# Side-chain changes in an antibody Fv modelled against an archaeal histone domain protein

The target is a transcription factor CBF/NF-Y/archaeal histone domain-containing protein from Archaea.

Target sequence: MPEIILSSQAERILREKGAKRVSKKGAKMFALAIQDFGSGIADFVVFIAKQAKKKTILKKDVESVVAQIEKKKQRFGLN

Starting Fv, numbered sequentially along each chain: VH: QVQLQESGPGLVKPSETLSLTCTVSGGSINKYFQLWTWIRQSPGKGLEWIGHIDRGGIAYYNPSLKSRLTISIDTSKTQFSLKLSSVTAADTAIYYCVRIDIFIGLDIWGQGTMVTVSS VL: DIQMTQSPSSLSASVGDRVTITCQASQDIDDFLNWYQQKPGKAPKLLIYDAYNLMTGVPSRFSGSGSGTDFTFTISSLQPEDIATYFCQHLVYSSLAFGGGTKVEIK

All structures and binding outcomes described here are computational predictions, and none has been measured.

## Round 1

With heavy I100A + heavy F103G + light V92I, predicted affinity falls. Glycine gives up the packing of heavy F103 against target F44, V65, I69 and K72, and heavy A100 no longer reaches target F76. The pose shifts, and light I92 meets F76, apparently without making up for the lost hydrophobic surface. The starting design remains the parent sequence, which is replaced only when a round improves on it.

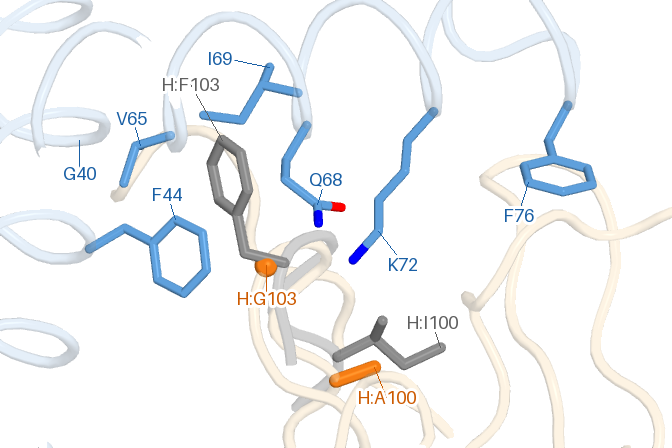
Heavy F103G + heavy I100A near target F44, I69 and F76, with old side chains gray, new ones orange and target residues blue. Throughout, dashed lines are the polar contacts of just the one model drawn; the text goes by what most predictions agree on, which may be fewer bonds.

## Round 2

Heavy F33P + light L54W + light Y93E is expected to be a weaker binder. No reliable complex emerges. In the parent sequence, heavy F33 lies against target F37, G40 and I41, while light L54 and Y93 form backbone hydrogen bonds to target Q51 and R75, respectively. Proline removes an aromatic ring and may distort the loop.

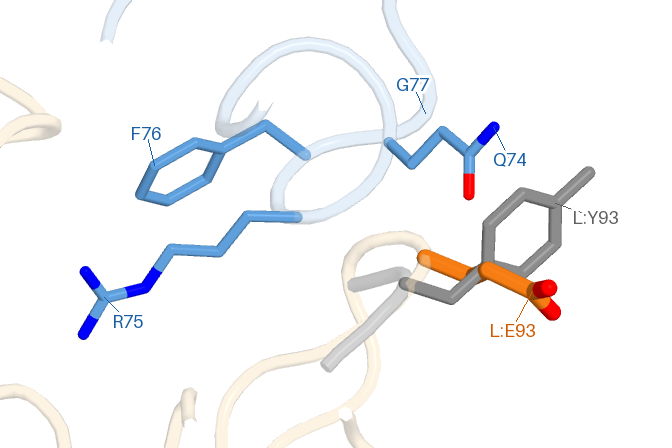
Light Y93E beside target Q74, R75, F76 and G77.

## Round 3

Heavy F103I + light D30E + light L54V leaves predicted binding about the same. Heavy I103 keeps target F44 and I69, suggesting that an aliphatic group can serve here. Light E30 gains a salt bridge to target R75 as light D50 loses one, and light V54 lacks the backbone hydrogen bond to target Q51.

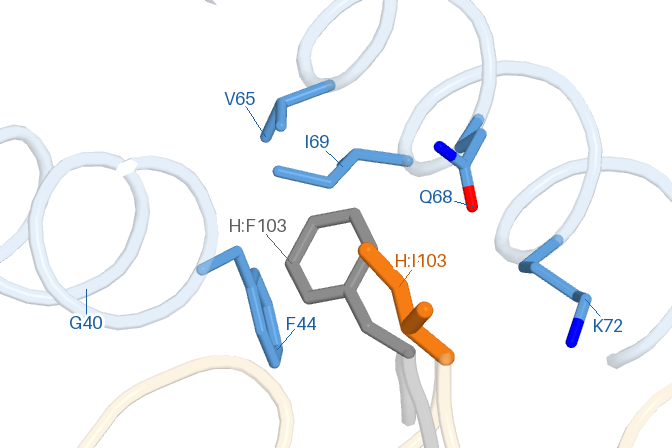
Heavy F103I among target F44, V65, I69 and K72.

## Round 4

For heavy Y32V + light F32Y + light D50G, predicted binding is weaker. Both residues at position 32 retain their partners, whereas glycine removes the salt bridges from light D50 to target K72 and R75. Losing this charge pairing is a plausible cause, though heavy F33 and F103 also lose some packing.

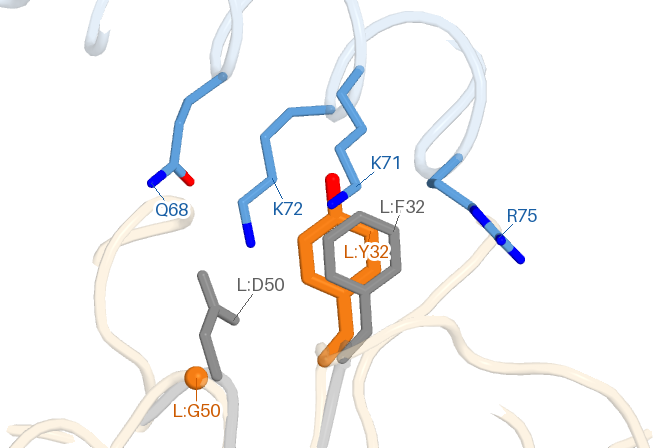
Light F32Y + light D50G facing target K71, K72 and R75.

## Round 5

Predicted affinity holds steady with heavy L35E + heavy I102N + light L91N. All three original side chains rest against target F76, and their polar replacements make little or no contact. The contacts do not explain why this loss is tolerated.

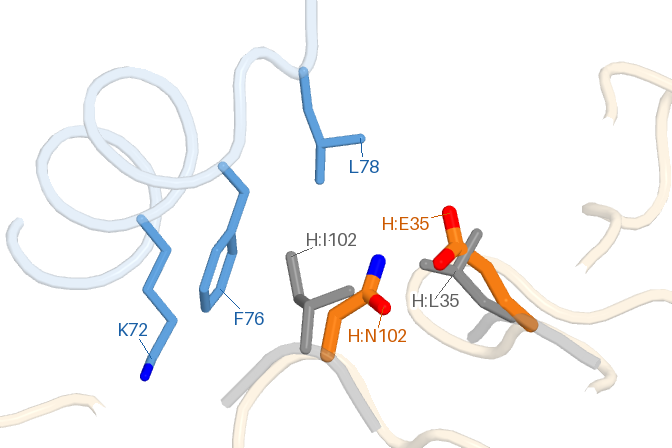
Heavy I102N + heavy L35E near target K72, F76 and L78.

## Round 6

Heavy Y32L + heavy Y60F + light Y49L is expected to bind about as well as the parent sequence. Heavy L32 still covers target F37, and heavy Y60 has little contact to lose. Light L49 only grazes target F47 and lacks the tyrosine's hydrogen bond to Q51, so these interactions seem dispensable here.

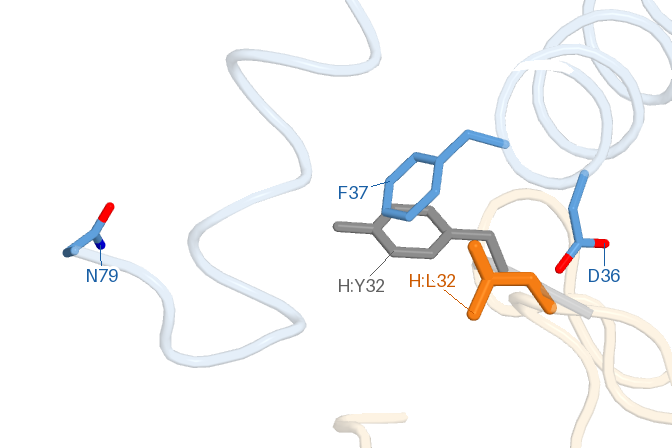
Heavy Y32L beside target D36 and F37.

## Round 7

With heavy I102Q + heavy F103W + light Y93H, predicted affinity rises sharply, and this becomes the parent sequence. Heavy W103 keeps target F44, V65 and I69 and extends to I41 and F76, suggesting that the larger indole fills the space among these helical residues better. Heavy Q102 adds hydrogen bonds to target R75. Light H93 moves its backbone hydrogen bond from target R75 to Q74 and settles against F76 and G77. Any of the three changes may contribute.

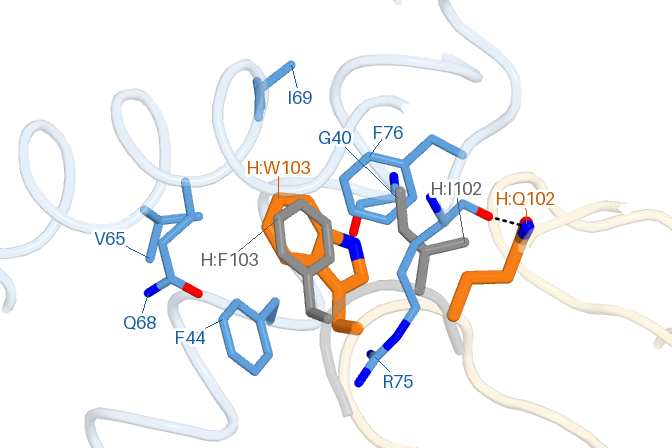
Heavy F103W + heavy I102Q among target F44, V65, I69, R75 and F76.

## Round 8

Heavy Q34I + heavy I100L + light M55L makes little difference to predicted affinity. Neither heavy position holds a steady contact before or after. Light L55 loses the methionine's contact with target F47, perhaps offset by a new salt bridge between light D31 and target K71.

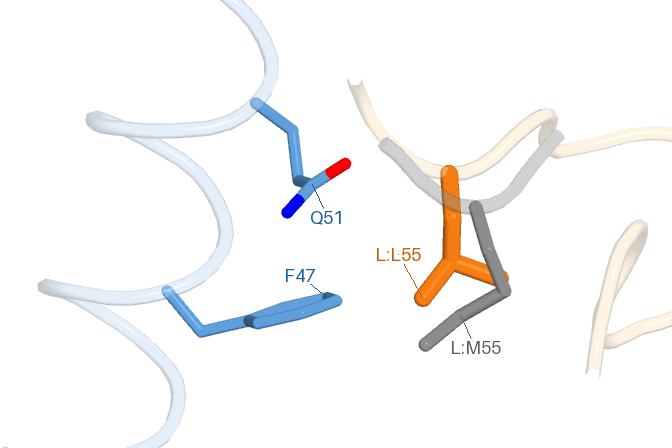
Light M55L near target F47 and Q51.

## Round 9

After heavy Q102L + light F32D + light T56L, predicted binding is essentially unchanged. Heavy L102 keeps the backbone hydrogen bond to target R75 and the contact with F76, so the glutamine amide appears optional. Light D32 trades ring packing for salt bridges to target K72 and R75, and light L56 bonds to target Q51 through its backbone.

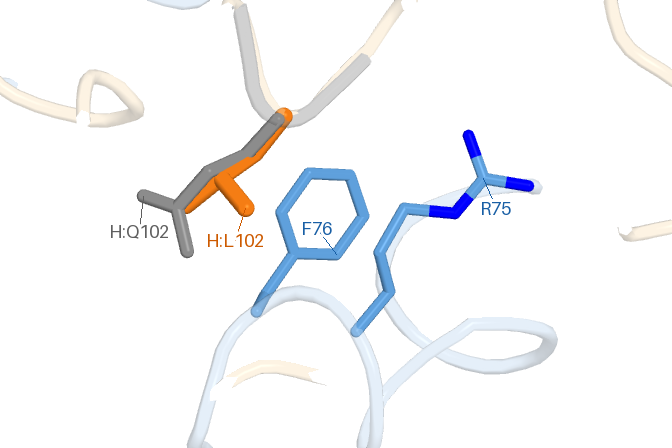
Heavy Q102L beside target R75 and F76.

## Round 10

Heavy R55H + heavy W103Y + light L91Q is expected to be a much weaker binder. The Fv cannot be placed with confidence, so its contacts are unknown. Histidine, being mostly uncharged, probably forfeits the salt bridge from heavy R55 to target D36, and tyrosine would bring a hydroxyl into the largely nonpolar site of heavy W103.

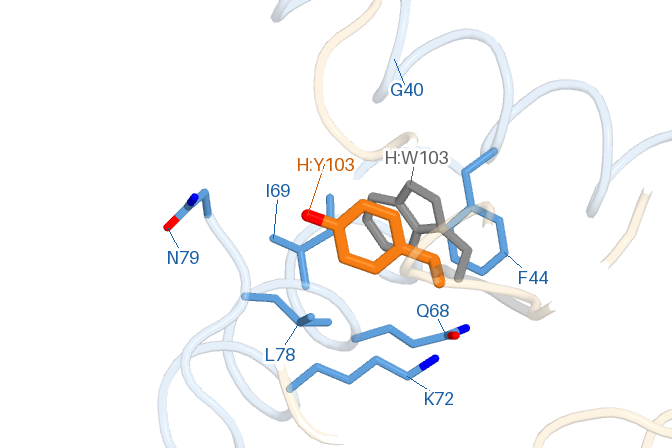
Heavy W103Y with target F44, Q68, I69 and K72.

## Round 11

Light F32R + light Y49I + light L91I makes predicted affinity fall steeply. No dependable pose results. In the parent sequence, light F32 lies along target K71, K72 and R75, light Y49 meets target F47, and light L91 meets R75. Arginine could be repelled by that basic patch, consistent with the tolerance of aspartate in round 9.

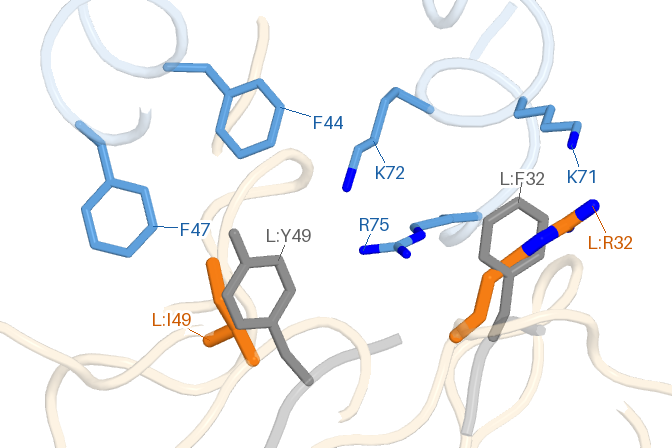
Light F32R + light Y49I with target F47, K71, K72 and R75.

## Round 12

With heavy W103S + light L54S + light T56N, predicted binding is far weaker. The binding mode is unresolved. Serine is too small and polar to reproduce the broad packing of heavy W103, a likely cause, although the hydrogen bond from light T56 to target Q51 may also suffer.

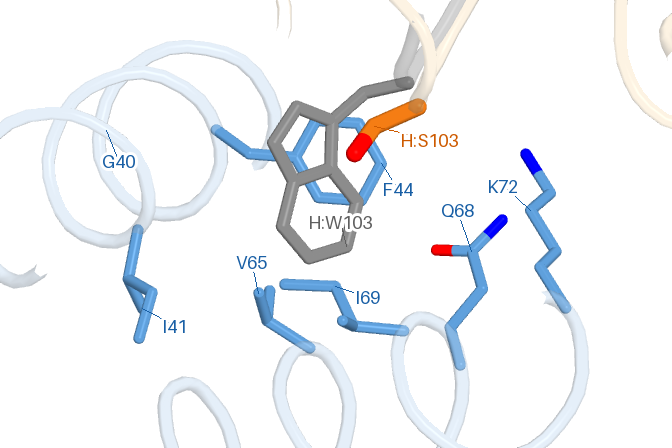
Heavy W103S with target I41, F44, V65 and I69.

## Round 13

For light F32W + light Y49F + light D50N, predicted affinity falls markedly. Light F49 keeps target F47, but light W32 loses target K72. Light N50 offers only a hydrogen bond to target R75 in place of salt bridges to K72 and R75, which suggests that the charge matters. Elsewhere, heavy K31 loses its salt bridge to target D43.

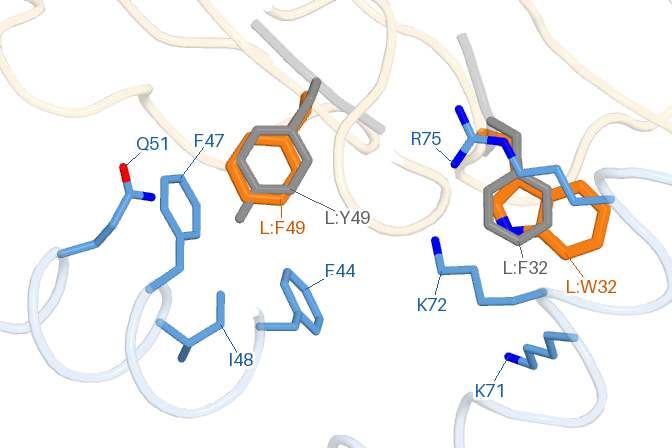
Light F32W + light Y49F near target F47, K71, K72 and R75.

## Round 14

Light D30G + light L54V + light M55L is expected to be a stronger binder and becomes the parent sequence. As before, light position 30 has no steady partner, 54 grazes target Q51, and 55 rests on target F47. Neighbouring light T56 gains a hydrogen bond to the backbone of target Q51. The loop may sit better, but the contacts explain little of the gain.

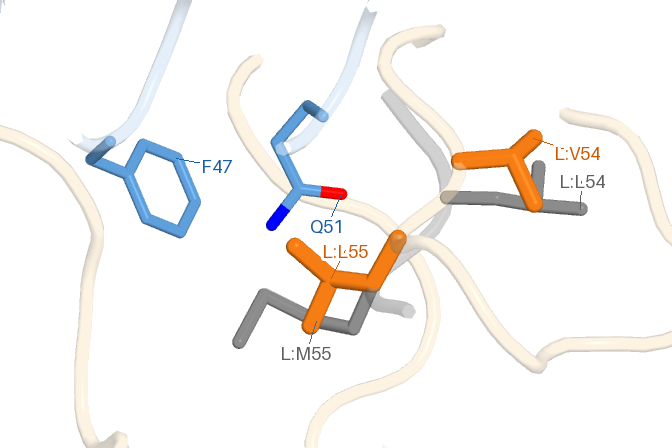
Light M55L + light L54V beside target F47 and Q51.

## Round 15

Heavy Y32S + heavy R55L + light D50Y gives much weaker predicted binding. Salt bridges disappear on both chains, from heavy R55 to target D36 and from light D50 to target K72 and R75. In a shifted pose, heavy S32 hydrogen-bonds to target D36 and light Y50 meets target F44 and Q68, but heavy F33 leaves target F37, I41 and F76. The charge pairs may help keep the Fv aligned.

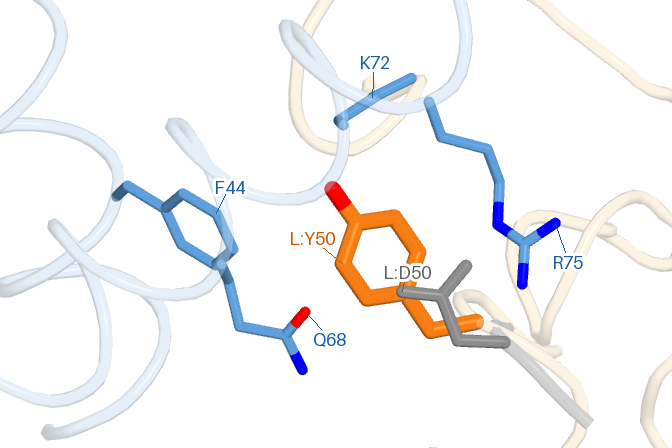
Light D50Y among target F44, Q68, K72 and R75.

## Round 16

With heavy Y32F + heavy W103Y + light Y49N, predicted affinity falls sharply. No convincing complex forms to show what becomes of the contacts of heavy Y32 with target D36 and F37, or of light Y49 with target F47. Heavy W103Y is shared with round 10, which casts suspicion on it without isolating it.

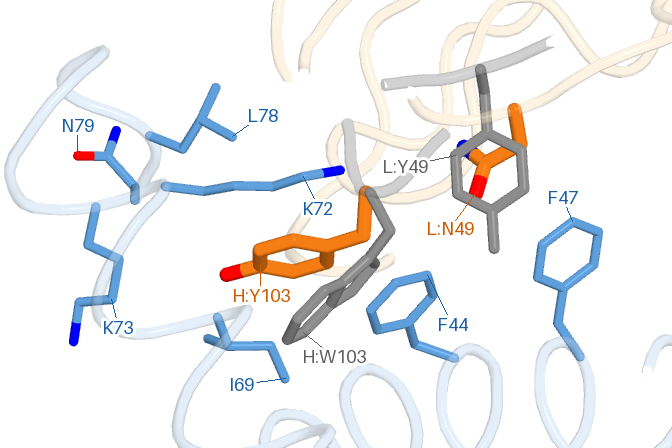
Heavy W103Y + light Y49N with target F44, F47, I69 and K72.

## Round 17

Heavy N30F + heavy Y32H + light D50E is expected to be a far weaker binder. Heavy F30 finds no steady partner, heavy H32 keeps target D36 and F37, and light E50 preserves the salt bridges. These contacts do not account for the drop, though heavy Q102 loses its hydrogen bonds to target R75, possibly because the longer glutamate displaces that arginine.

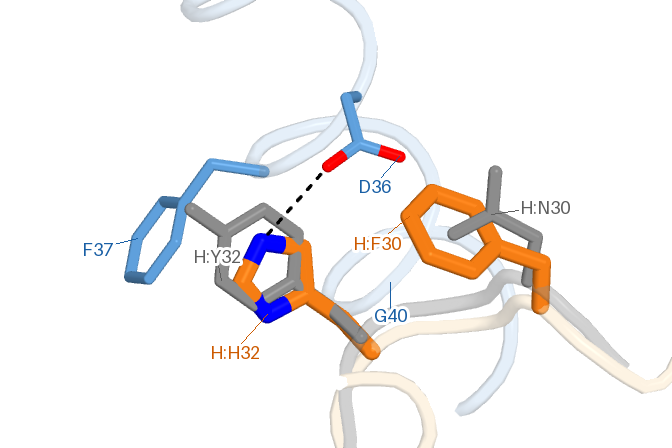
Heavy Y32H + heavy N30F near target D36, F37 and G40.

## Round 18

For heavy Y32N + heavy W103Y + heavy I104M, predicted binding is much weaker. The pose shifts, with heavy Y103 reaching target I48 but losing I41, I69 and F76. Heavy M104 gives up target F44, and heavy Q102 loses its hydrogen bonds to target R75. A new hydrogen bond from heavy N32 to target D36 apparently cannot compensate.

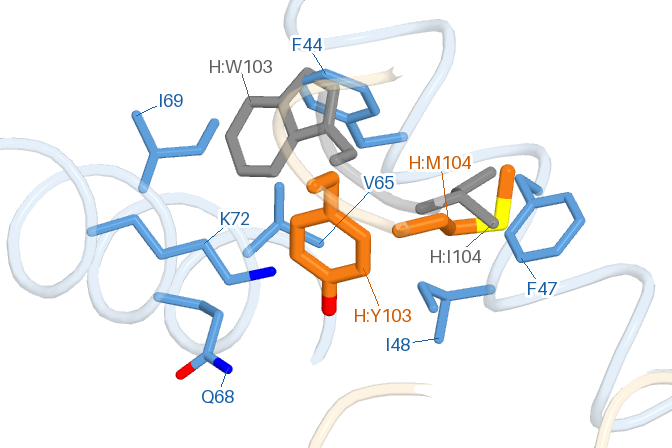
Heavy W103Y + heavy I104M among target F44, F47, I48 and I69.

## Final design and what the target favors

The best design comes from round 14 and carries heavy I102Q + heavy F103W + light D30G + light L54V + light M55L + light Y93H. Its predicted binding is far stronger than that of the starting Fv, although the interface is modelled with only moderate confidence.

Final sequence: VH: QVQLQESGPGLVKPSETLSLTCTVSGGSINKYFQLWTWIRQSPGKGLEWIGHIDRGGIAYYNPSLKSRLTISIDTSKTQFSLKLSSVTAADTAIYYCVRIDQWIGLDIWGQGTMVTVSS VL: DIQMTQSPSSLSASVGDRVTITCQASQDIGDFLNWYQQKPGKAPKLLIYDAYNVLTGVPSRFSGSGSGTDFTFTISSLQPEDIATYFCQHLVHSSLAFGGGTKVEIK

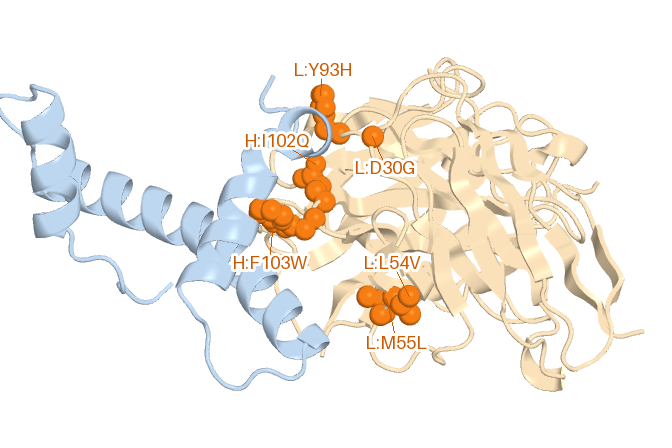
The final complex, with the target pale blue, the binder pale orange and side chains that differ from the start as orange spheres.

Because every round combines changes, preferences at single positions are inferences. The predictions favor a large hydrophobic side chain at heavy 103, preferably tryptophan, against target I41, F44, V65, I69 and F76. Heavy F33 and I104 extend this nonpolar surface to target F37 and F47. Around it, they favor complementary charges: light D50 against target K72 and R75, heavy R55 against target D36, and heavy K31 against target D43. Heavy Y32 covers target F37, while heavy Q102, light H93 and light T56 supply hydrogen bonds to target R75, Q74 and Q51, respectively. Leucine is tolerated at heavy 32, heavy 102 and light 56, and light 32 accepts phenylalanine or aspartate.

The predictions disfavor designs with glycine, serine or tyrosine at heavy 103, proline at heavy 33, arginine at light 32, or no arginine at heavy 55. Every replacement of light D50 tried, even glutamate, accompanies weaker predicted binding.